# Side-chain choices for a nanobody against an Ada metal-binding domain protein

This site poses a problem of mixed chemistry. Its helices expose phenylalanine and leucine side chains next to glutamines, charged residues and accessible backbone, so a binder has to cover greasy surface without leaving polar groups unpaired. The target is an Ada DNA repair metal-binding domain-containing protein from Actinomycetes, and the binder is a 121-residue nanobody.

Target sequence: MVNPALYGVSTTRIFCRFGCPSRPPKPENVIYFLSSSEAVLQGFRPCKRCRPDQAKSPTEAFAEFVCHQLSEMGRADPSRRIDDHAIQLGLSRRQLERIVRASRGQSPRVFIQSACQEVL

Starting nanobody: QVQLQESGGGLVQPGGSLRLSCAASGFTFSNVYMSWVRQAPGEGREWVSWISDNGSIRYYADSVKGRFTIARDNVKNTLYLLMDSLKSDDTAVYYCAKFNSLIRRGTDNYWGQGTQVTVSS

Predicted structure:
């Protein structure tokens, strides 16, 4: 599956944006979706906290882009320094830290560690 | 093969304006997100602006918000940065950069050679 936009929790039948503030699900309970329409057709309902069925602001869209790219790069090269990840995204280290903290409440390093958990 | 060619830089006085262009080839331009990134002498790269694949979402670093406008022409495969109210702090080499969309895996980023913008009195 390439670049899923959303994930669903099989036990609750709720789907979320990546970075939802709700309690993270166990990896074995995660299903991925490309769109809200796909999730709804499969019997999932949108999370009321992250509202994955609503349009994103420019700030949210950019943060989602950054966090998705960061998770992919972290999986591809787990030993890479955060500074080097920032360079690959065209960001300063400070910009990357600010974006990830504002969006996910975590440092980039902690975010990458969390994002590298597999659900297949 | 991917090519990105920036142009439009130059020497301007504070308060002046420039329009940067980035000609793209070797990929489907309308399928990718694009950014402008700058690098001042002796400093690391700093993200400036970002635009979604169809241009519907535009986002700016706080340092340039209200002064710069990112735009794209998906027919001409060209990215633009319209720069107004330029300040000495804007002096840098400006690069356009290509990133995969949110749907695609990978982090293939490609950079042009850059175009120099110099703002001095």
């Amino acid at each position: 599956m390439v670049n899923p936009a959303l994930y669903g929790v099989s036990t609750t039948r709720i789907f979320c944006r990546f970075g939802c503030p709700s309690r993270p699900p166990k990896p074995e309970n995660v299903i991925y979706f490309l769109s809200s329409s796909e999730a709804v057709l499969q019997g999932f309902r949108p999370c009321k906290r992250c509202r994955p069925d609503q349009a994103k602001s420019p700030t949210e869209a950019f943060a989602e882009f950054v966090c998705h790219q960061l998770s992919e790069m972290g999986r591809a090269d787990p030993s890479r320094r955060i500074d080097d990840h920032a360079i690959q995204l065209g960001l300063s280290r400070r910009q990357l830290e600010r974006i990830v903290r504002a969006s996910r409440g975590q440092s980039p390093r902690v975010f990458i560690q969390s994002a590298c958990q597999e659900v297949l | 093969q991917v090519q990105l060619q920036e142009s439009g830089g130059g020497l301007v006085q504070p308060g002046g304006s420039l329009r940067l262009s980035c000609a793209a080839s070797g990929f489907t331009f309308s399928n990718v997100y694009m950014s402008w990134v700058r690098q001042a002498p002796g400093e690391g790269r700093e993200w400036v602006s970002w635009i979604s694949d169809n241009g519907s979402i535009r986002y700016y670093a706080d340092s340039v918000k209200g002064r710069f406008t990112i735009a794209r022409d998906n027919v001409k495969n060209t990215l633009y940065l319209l720069m107004d109210s330029l300040k000495s702090d804007d002096t840098a080499v400006y690069y356009c950069a290509k990133f995969n969309s949110l749907i695609r895996r990978g982090t293939d980023n490609y950079w042009g050679q850059g175009t120099q913008v110099t703002v001095s009195s």

Nothing here has been assayed; all structures and effects on binding are model predictions. Numbering runs sequentially along each chain, without an antibody scheme.

At the start, binder Tyr33, Trp47, Trp50 and Phe99 cover a hydrophobic patch that includes target Phe62, Phe65, Leu89 and Leu91. Each variant is made from the working design, meaning the best so far, and compared with it.

## F99Y

The F99Y variant looks like a far better binder than the starting design in the model. In CDR3, binder Phe99 rests against target Phe65 and Leu89. Tyrosine keeps both contacts and adds a hydrogen bond to the Leu89 backbone, which plausibly fixes the ring in place. Binder Asp108 also gains a salt bridge with target Arg80, and the backbone of binder Asn109 bonds to target Gln88. This becomes the working design.

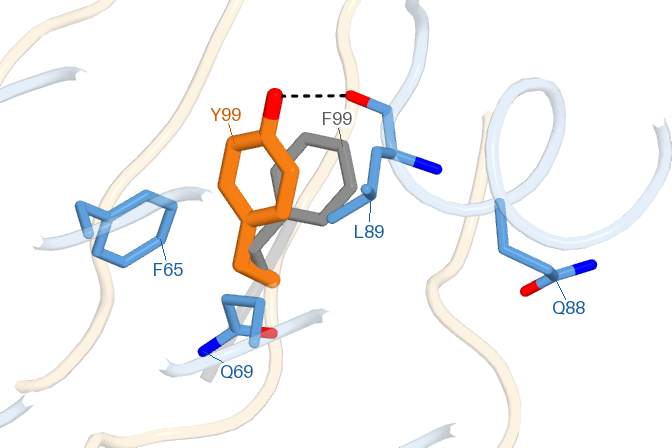
F99Y beside target Phe65 and Leu89, with the old side chain in gray overlaid on the new pose, the new one in orange and target residues in blue. Each close-up shows one of several predicted models, with close polar atoms joined by dashes; some don't hold up in repeat predictions, and the text doesn't count them.

## Y33H/Y99F

After Y33H/Y99F, the binder is predicted to show a large loss in affinity. His33 in CDR1 still touches target Phe65, as tyrosine does, but binder Phe99 gives up the bond to target Leu89. That reversal is the likely cause, though the histidine's share cannot be separated. Neither substitution is kept.

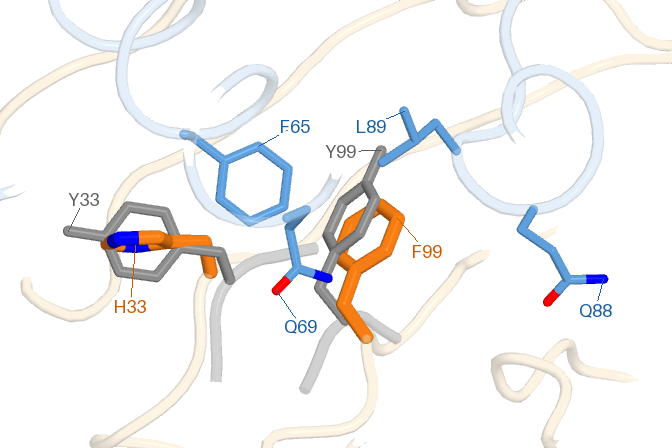
Y33H/Y99F with target Phe65, Gln69, Gln88 and Leu89.

## R104H

Computed binding strength for R104H seems lower than for the working design. Arg104 in CDR3 has no lasting target contact, whereas histidine lies against target Glu72 and hydrogen-bonds to it. However, the backbone of binder Asn109 loses its bond to target Gln88. The new contact may cost more elsewhere in the loop than it returns, and Arg104 stays.

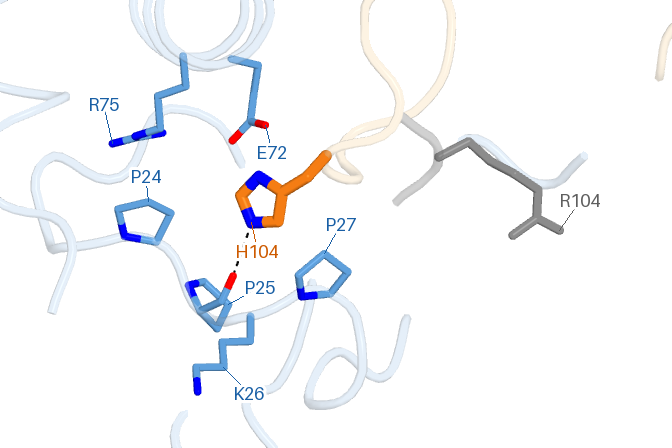
R104H near target Glu72 and Arg75, with the old binder overlaid on the new pose.

## V32Y/Y59S

The V32Y/Y59S variant, set against the working design, is predicted to be a stronger binder. Position 32 in CDR1 makes no persistent target contact with either side chain. In CDR2, Ser59 retains the tyrosine's contacts with target Pro58 and Phe62 but drops Thr59. Binder Leu102 gains contact with target His68, and binder Trp111 with target Leu89. A smaller residue at 59 may let the nanobody settle differently, but neither substitution can be credited alone. Both are carried forward.

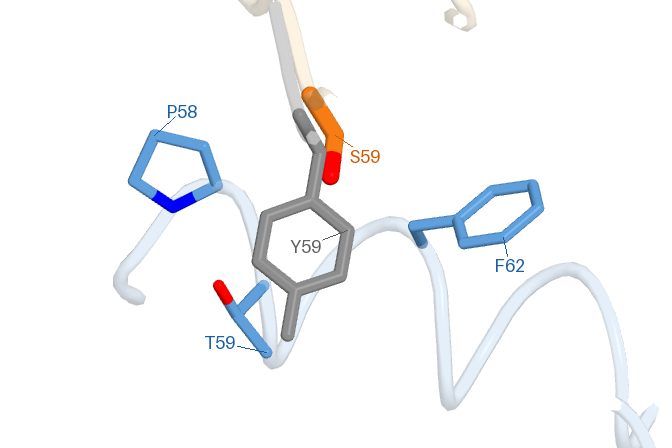
Y59S beside target Pro58, Thr59 and Phe62.

## N31R/Y33F

With N31R/Y33F, the working design is expected to be roughly matched as a binder. In CDR1, Arg31 loses the asparagine's contact with target Met1, while Phe33 keeps target Phe65 but lets go of Pro4, which Tyr33 reaches in the working design. Binder Trp111 also leaves target Leu89. Unless the two effects cancel, these contacts and the Tyr33 hydroxyl seem dispensable. The pair is not adopted.

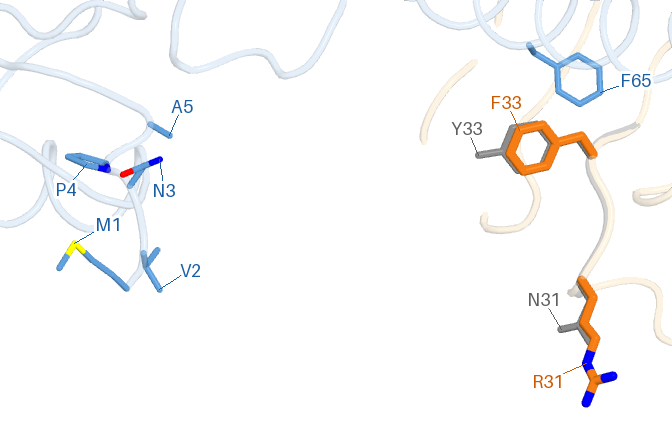
N31R/Y33F with target Met1, Pro4 and Phe65.

## Y99F

The Y99F form of the binder is modelled to grip the target far less tightly. Binder Tyr99 touches target Phe65 and Leu89 and bonds to the Leu89 backbone, whereas the variant cannot be placed reliably on the target. Only the hydroxyl has been removed, which argues that its hydrogen bond matters greatly. Tyr99 stays.

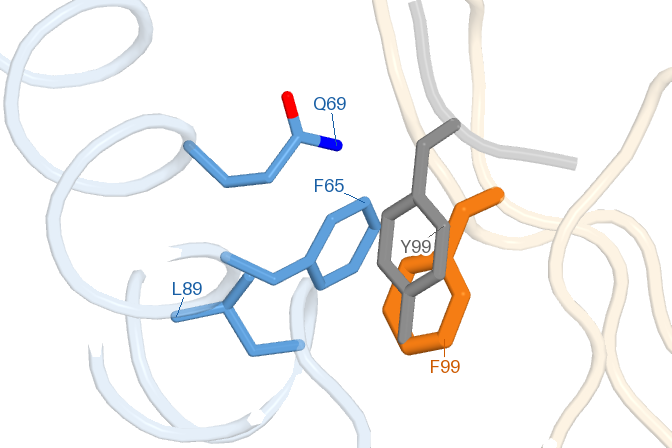
Y99F with target Phe65, Gln69 and Leu89.

## S59G

S59G looks like a much worse binder than the working design in the prediction. Binder Ser59 sits against target Pro58 and Phe62, and the glycine variant yields no trustworthy complex for comparison. Removing the side chain may sacrifice that packing or make the CDR2 strand too flexible. Serine is retained.

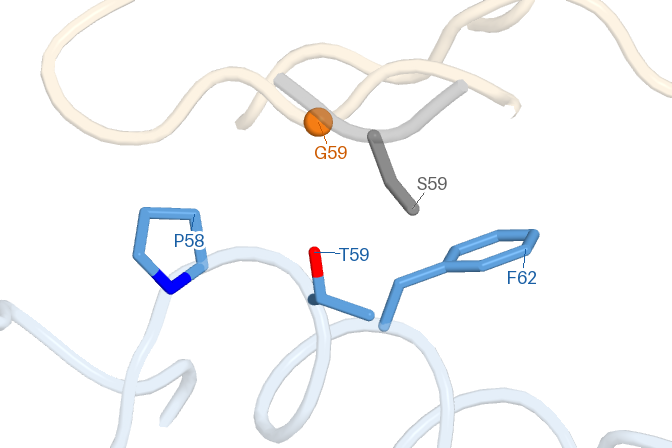
S59G with target Pro58, Thr59 and Phe62.

## Y99N

After Y99N, computed affinity falls far below that of the working design, and the binding geometry is uncertain. Asparagine can donate a hydrogen bond, but it is probably too short to reach the target Leu89 backbone as tyrosine does, and it has no ring to lay against target Phe65. The substitution is dropped.

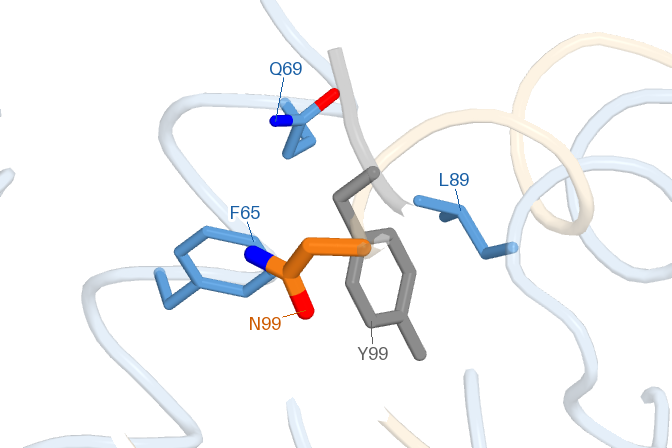
Y99N overlaid on the earlier design's pose, with target Phe65, Gln69 and Leu89.

## N109Y

Predicted binding strength for N109Y is far lower than for the working design. Asn109 in CDR3 hydrogen-bonds to the backbone of target Gln88. Tyrosine instead bonds to target Gln69 and leans on both glutamines. Meanwhile, binder Asp108 loses target Arg80 and Gln88, and binder Ser59 loses target Pro58. The larger side chain appears to disturb the fit well beyond its own position, so Asn109 remains.

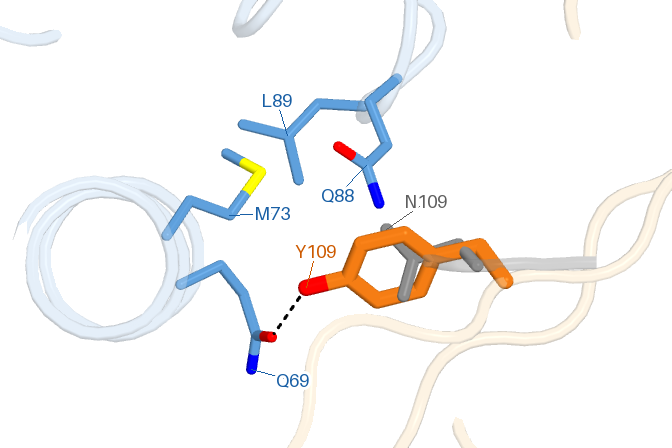
N109Y among target Gln69, Met73, Gln88 and Leu89.

## Y33W

Set against the working design, Y33W is a far weaker binder in the model. Binder Tyr33 contacts target Pro4 and Phe65, but no dependable arrangement emerges with tryptophan. Although an indole can suit hydrophobic neighbours, it may simply be too big for this space. It is not kept.

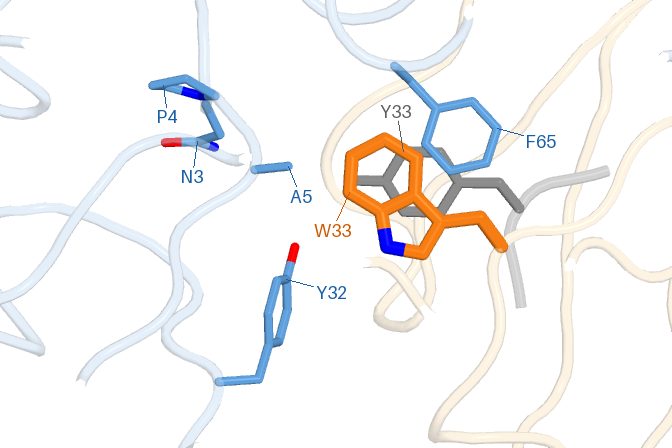
Y33W with target Asn3, Pro4, Ala5 and Phe65.

## Y99T

If Y99T goes ahead, the working design is expected to remain the better binder by a wide margin. The model cannot settle on a complex for this variant. Threonine has a hydroxyl, but holds it close to the main chain, presumably out of reach of target Leu89, and cannot replace the ring against target Phe65. Tyr99 is retained.

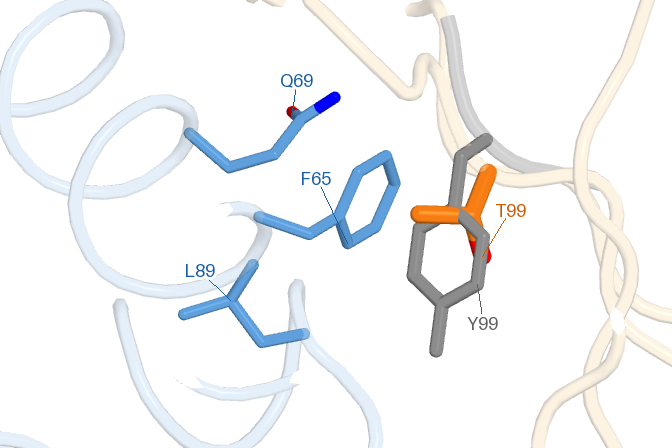
Y99T overlaid on the earlier design's pose, with target Phe65, Gln69 and Leu89.

## L102G

The L102G form is predicted to grip the target about as tightly as the working design. Leu102 in CDR3 touches target Pro4, Phe18, Phe65, His68 and Gln69, and its backbone bonds to His68. Glycine only grazes target Glu72, and binder Trp111 loses target Leu89. The contacts do not explain why so much packing can go at no evident cost. With no gain, Leu102 stays.

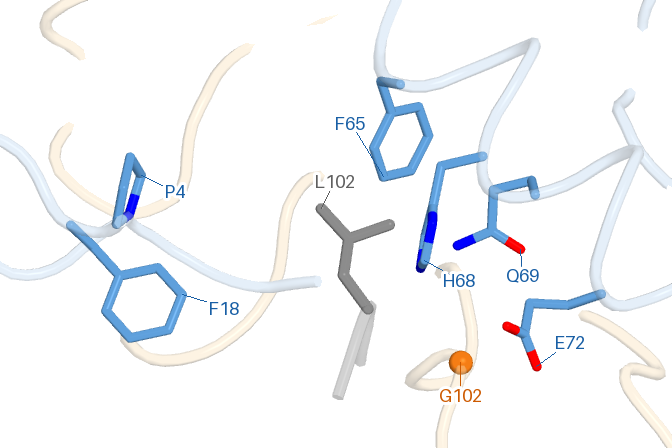
L102G with target Pro4, Phe18, Phe65, His68, Gln69 and Glu72.

## Y33H/Y99E

The Y33H/Y99E variant looks like a far worse binder in the calculation, and its position on the target is unresolved. Both tyrosines that touch target Phe65 are replaced. Glutamate at 99 would bring a negative charge to a greasy patch and could not normally donate a hydrogen bond to target Leu89. That could account for the loss, though His33 may contribute. Neither is adopted.

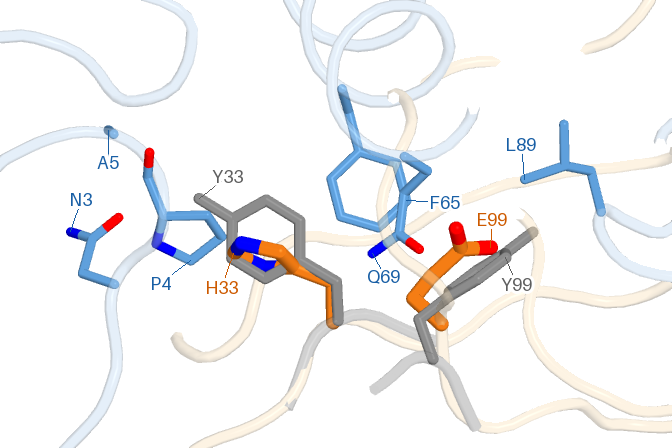
Y33H/Y99E overlaid on the earlier design's pose, with target Pro4, Phe65 and Leu89.

## S59R

After S59R, the binder shows a large predicted loss in affinity. No credible complex is available, so the reason is an inference: where serine fits against target Pro58 and Phe62, a long, charged arginine may be hard to accommodate or keep hydrated. The working design is unchanged.

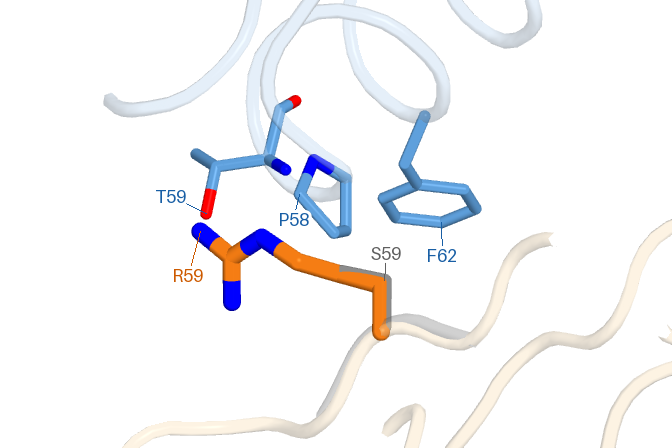
S59R overlaid on the earlier design's pose, with target Pro58, Thr59 and Phe62.

## Y33N

Modelled binding strength for Y33N seems higher than for the working design. Binder Asn33 keeps the contact with target Phe65 and gives up Pro4. Ile103 in CDR3 now nestles against target Gln69, Glu72 and Met73, while binder Leu102 loses target His68 and binder Trp111 loses target Leu89. A smaller residue at 33 may give CDR3 room to repack, consistent with the poor result for tryptophan. Y33N joins the working design.

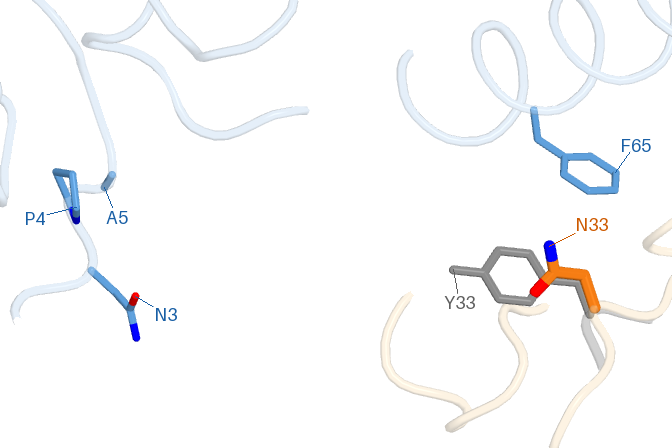
Y33N with target Asn3, Pro4, Ala5 and Phe65.

## D108F

The D108F variant, set against the working design, is predicted to be a roughly equivalent binder. Phenylalanine at this CDR3 position preserves the aspartate's packing against target Gln88 but forfeits the salt bridge with target Arg80. The ion pair may be worth little after the cost of shedding water, or the ring may compensate. Asp108 is kept.

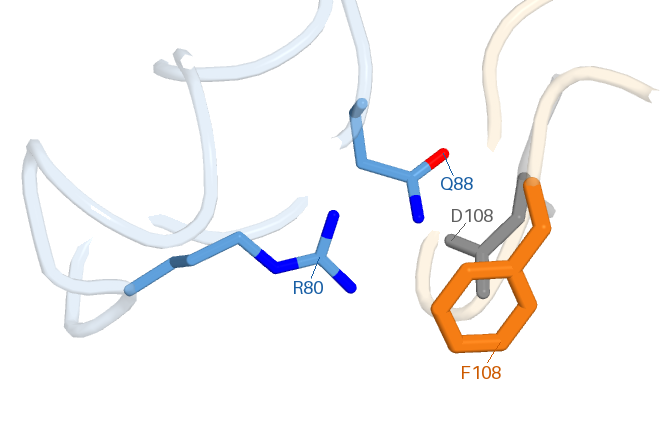
D108F beside target Arg80 and Gln88.

## What this target wants from a binder

The best design overall carries V32Y/Y33N/Y59S/F99Y. It is predicted to bind far better than the start, with moderate confidence in the modelled interface.

Final nanobody: QVQLQESGGGLVQPGGSLRLSCAASGFTFSNYNMSWVRQAPGEGREWVSWISDNGSIRSYADSVKGRFTIARDNVKNTLYLLMDSLKSDDTAVYYCAKYNSLIRRGTDNYWGQGTQVTVSS

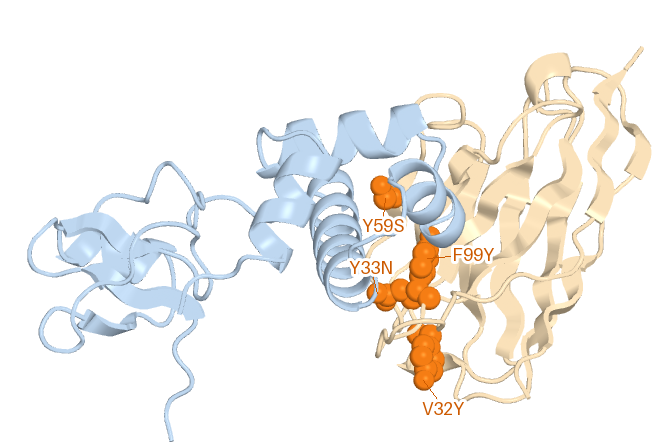
The final complex, with the target in pale blue, the binder in pale orange and the V32Y/Y33N/Y59S/F99Y side chains as orange spheres.

Above all, the predictions favor tyrosine at binder position 99, with its ring against target Phe65 and Leu89 and its hydroxyl reaching the Leu89 backbone. Neither a plain ring nor a short polar group replaces it. Binder Trp47, Trp50 and Ile57 cover the adjoining patch around target Ala61 and Phe62, and the backbones of binder Arg45 and Trp47 pair with target Ser92 and Gly90, although no variant tests these positions.

Around that core, the predictions favor compact polar side chains on the binder: Asn33 beside target Phe65, Asn109 at the target Gln88 backbone, and Ser59, introduced together with Tyr32, against target Pro58 and Phe62. Binder positions 102 and 108 tolerate the substitutions tried. The models argue against tryptophan at 33, glycine or arginine at 59, histidine at 104 and tyrosine at 109. The last two make new hydrogen bonds but lose existing contacts with target Gln88, so the predictions favor preserving the hold that CDR3 has on that part of the target.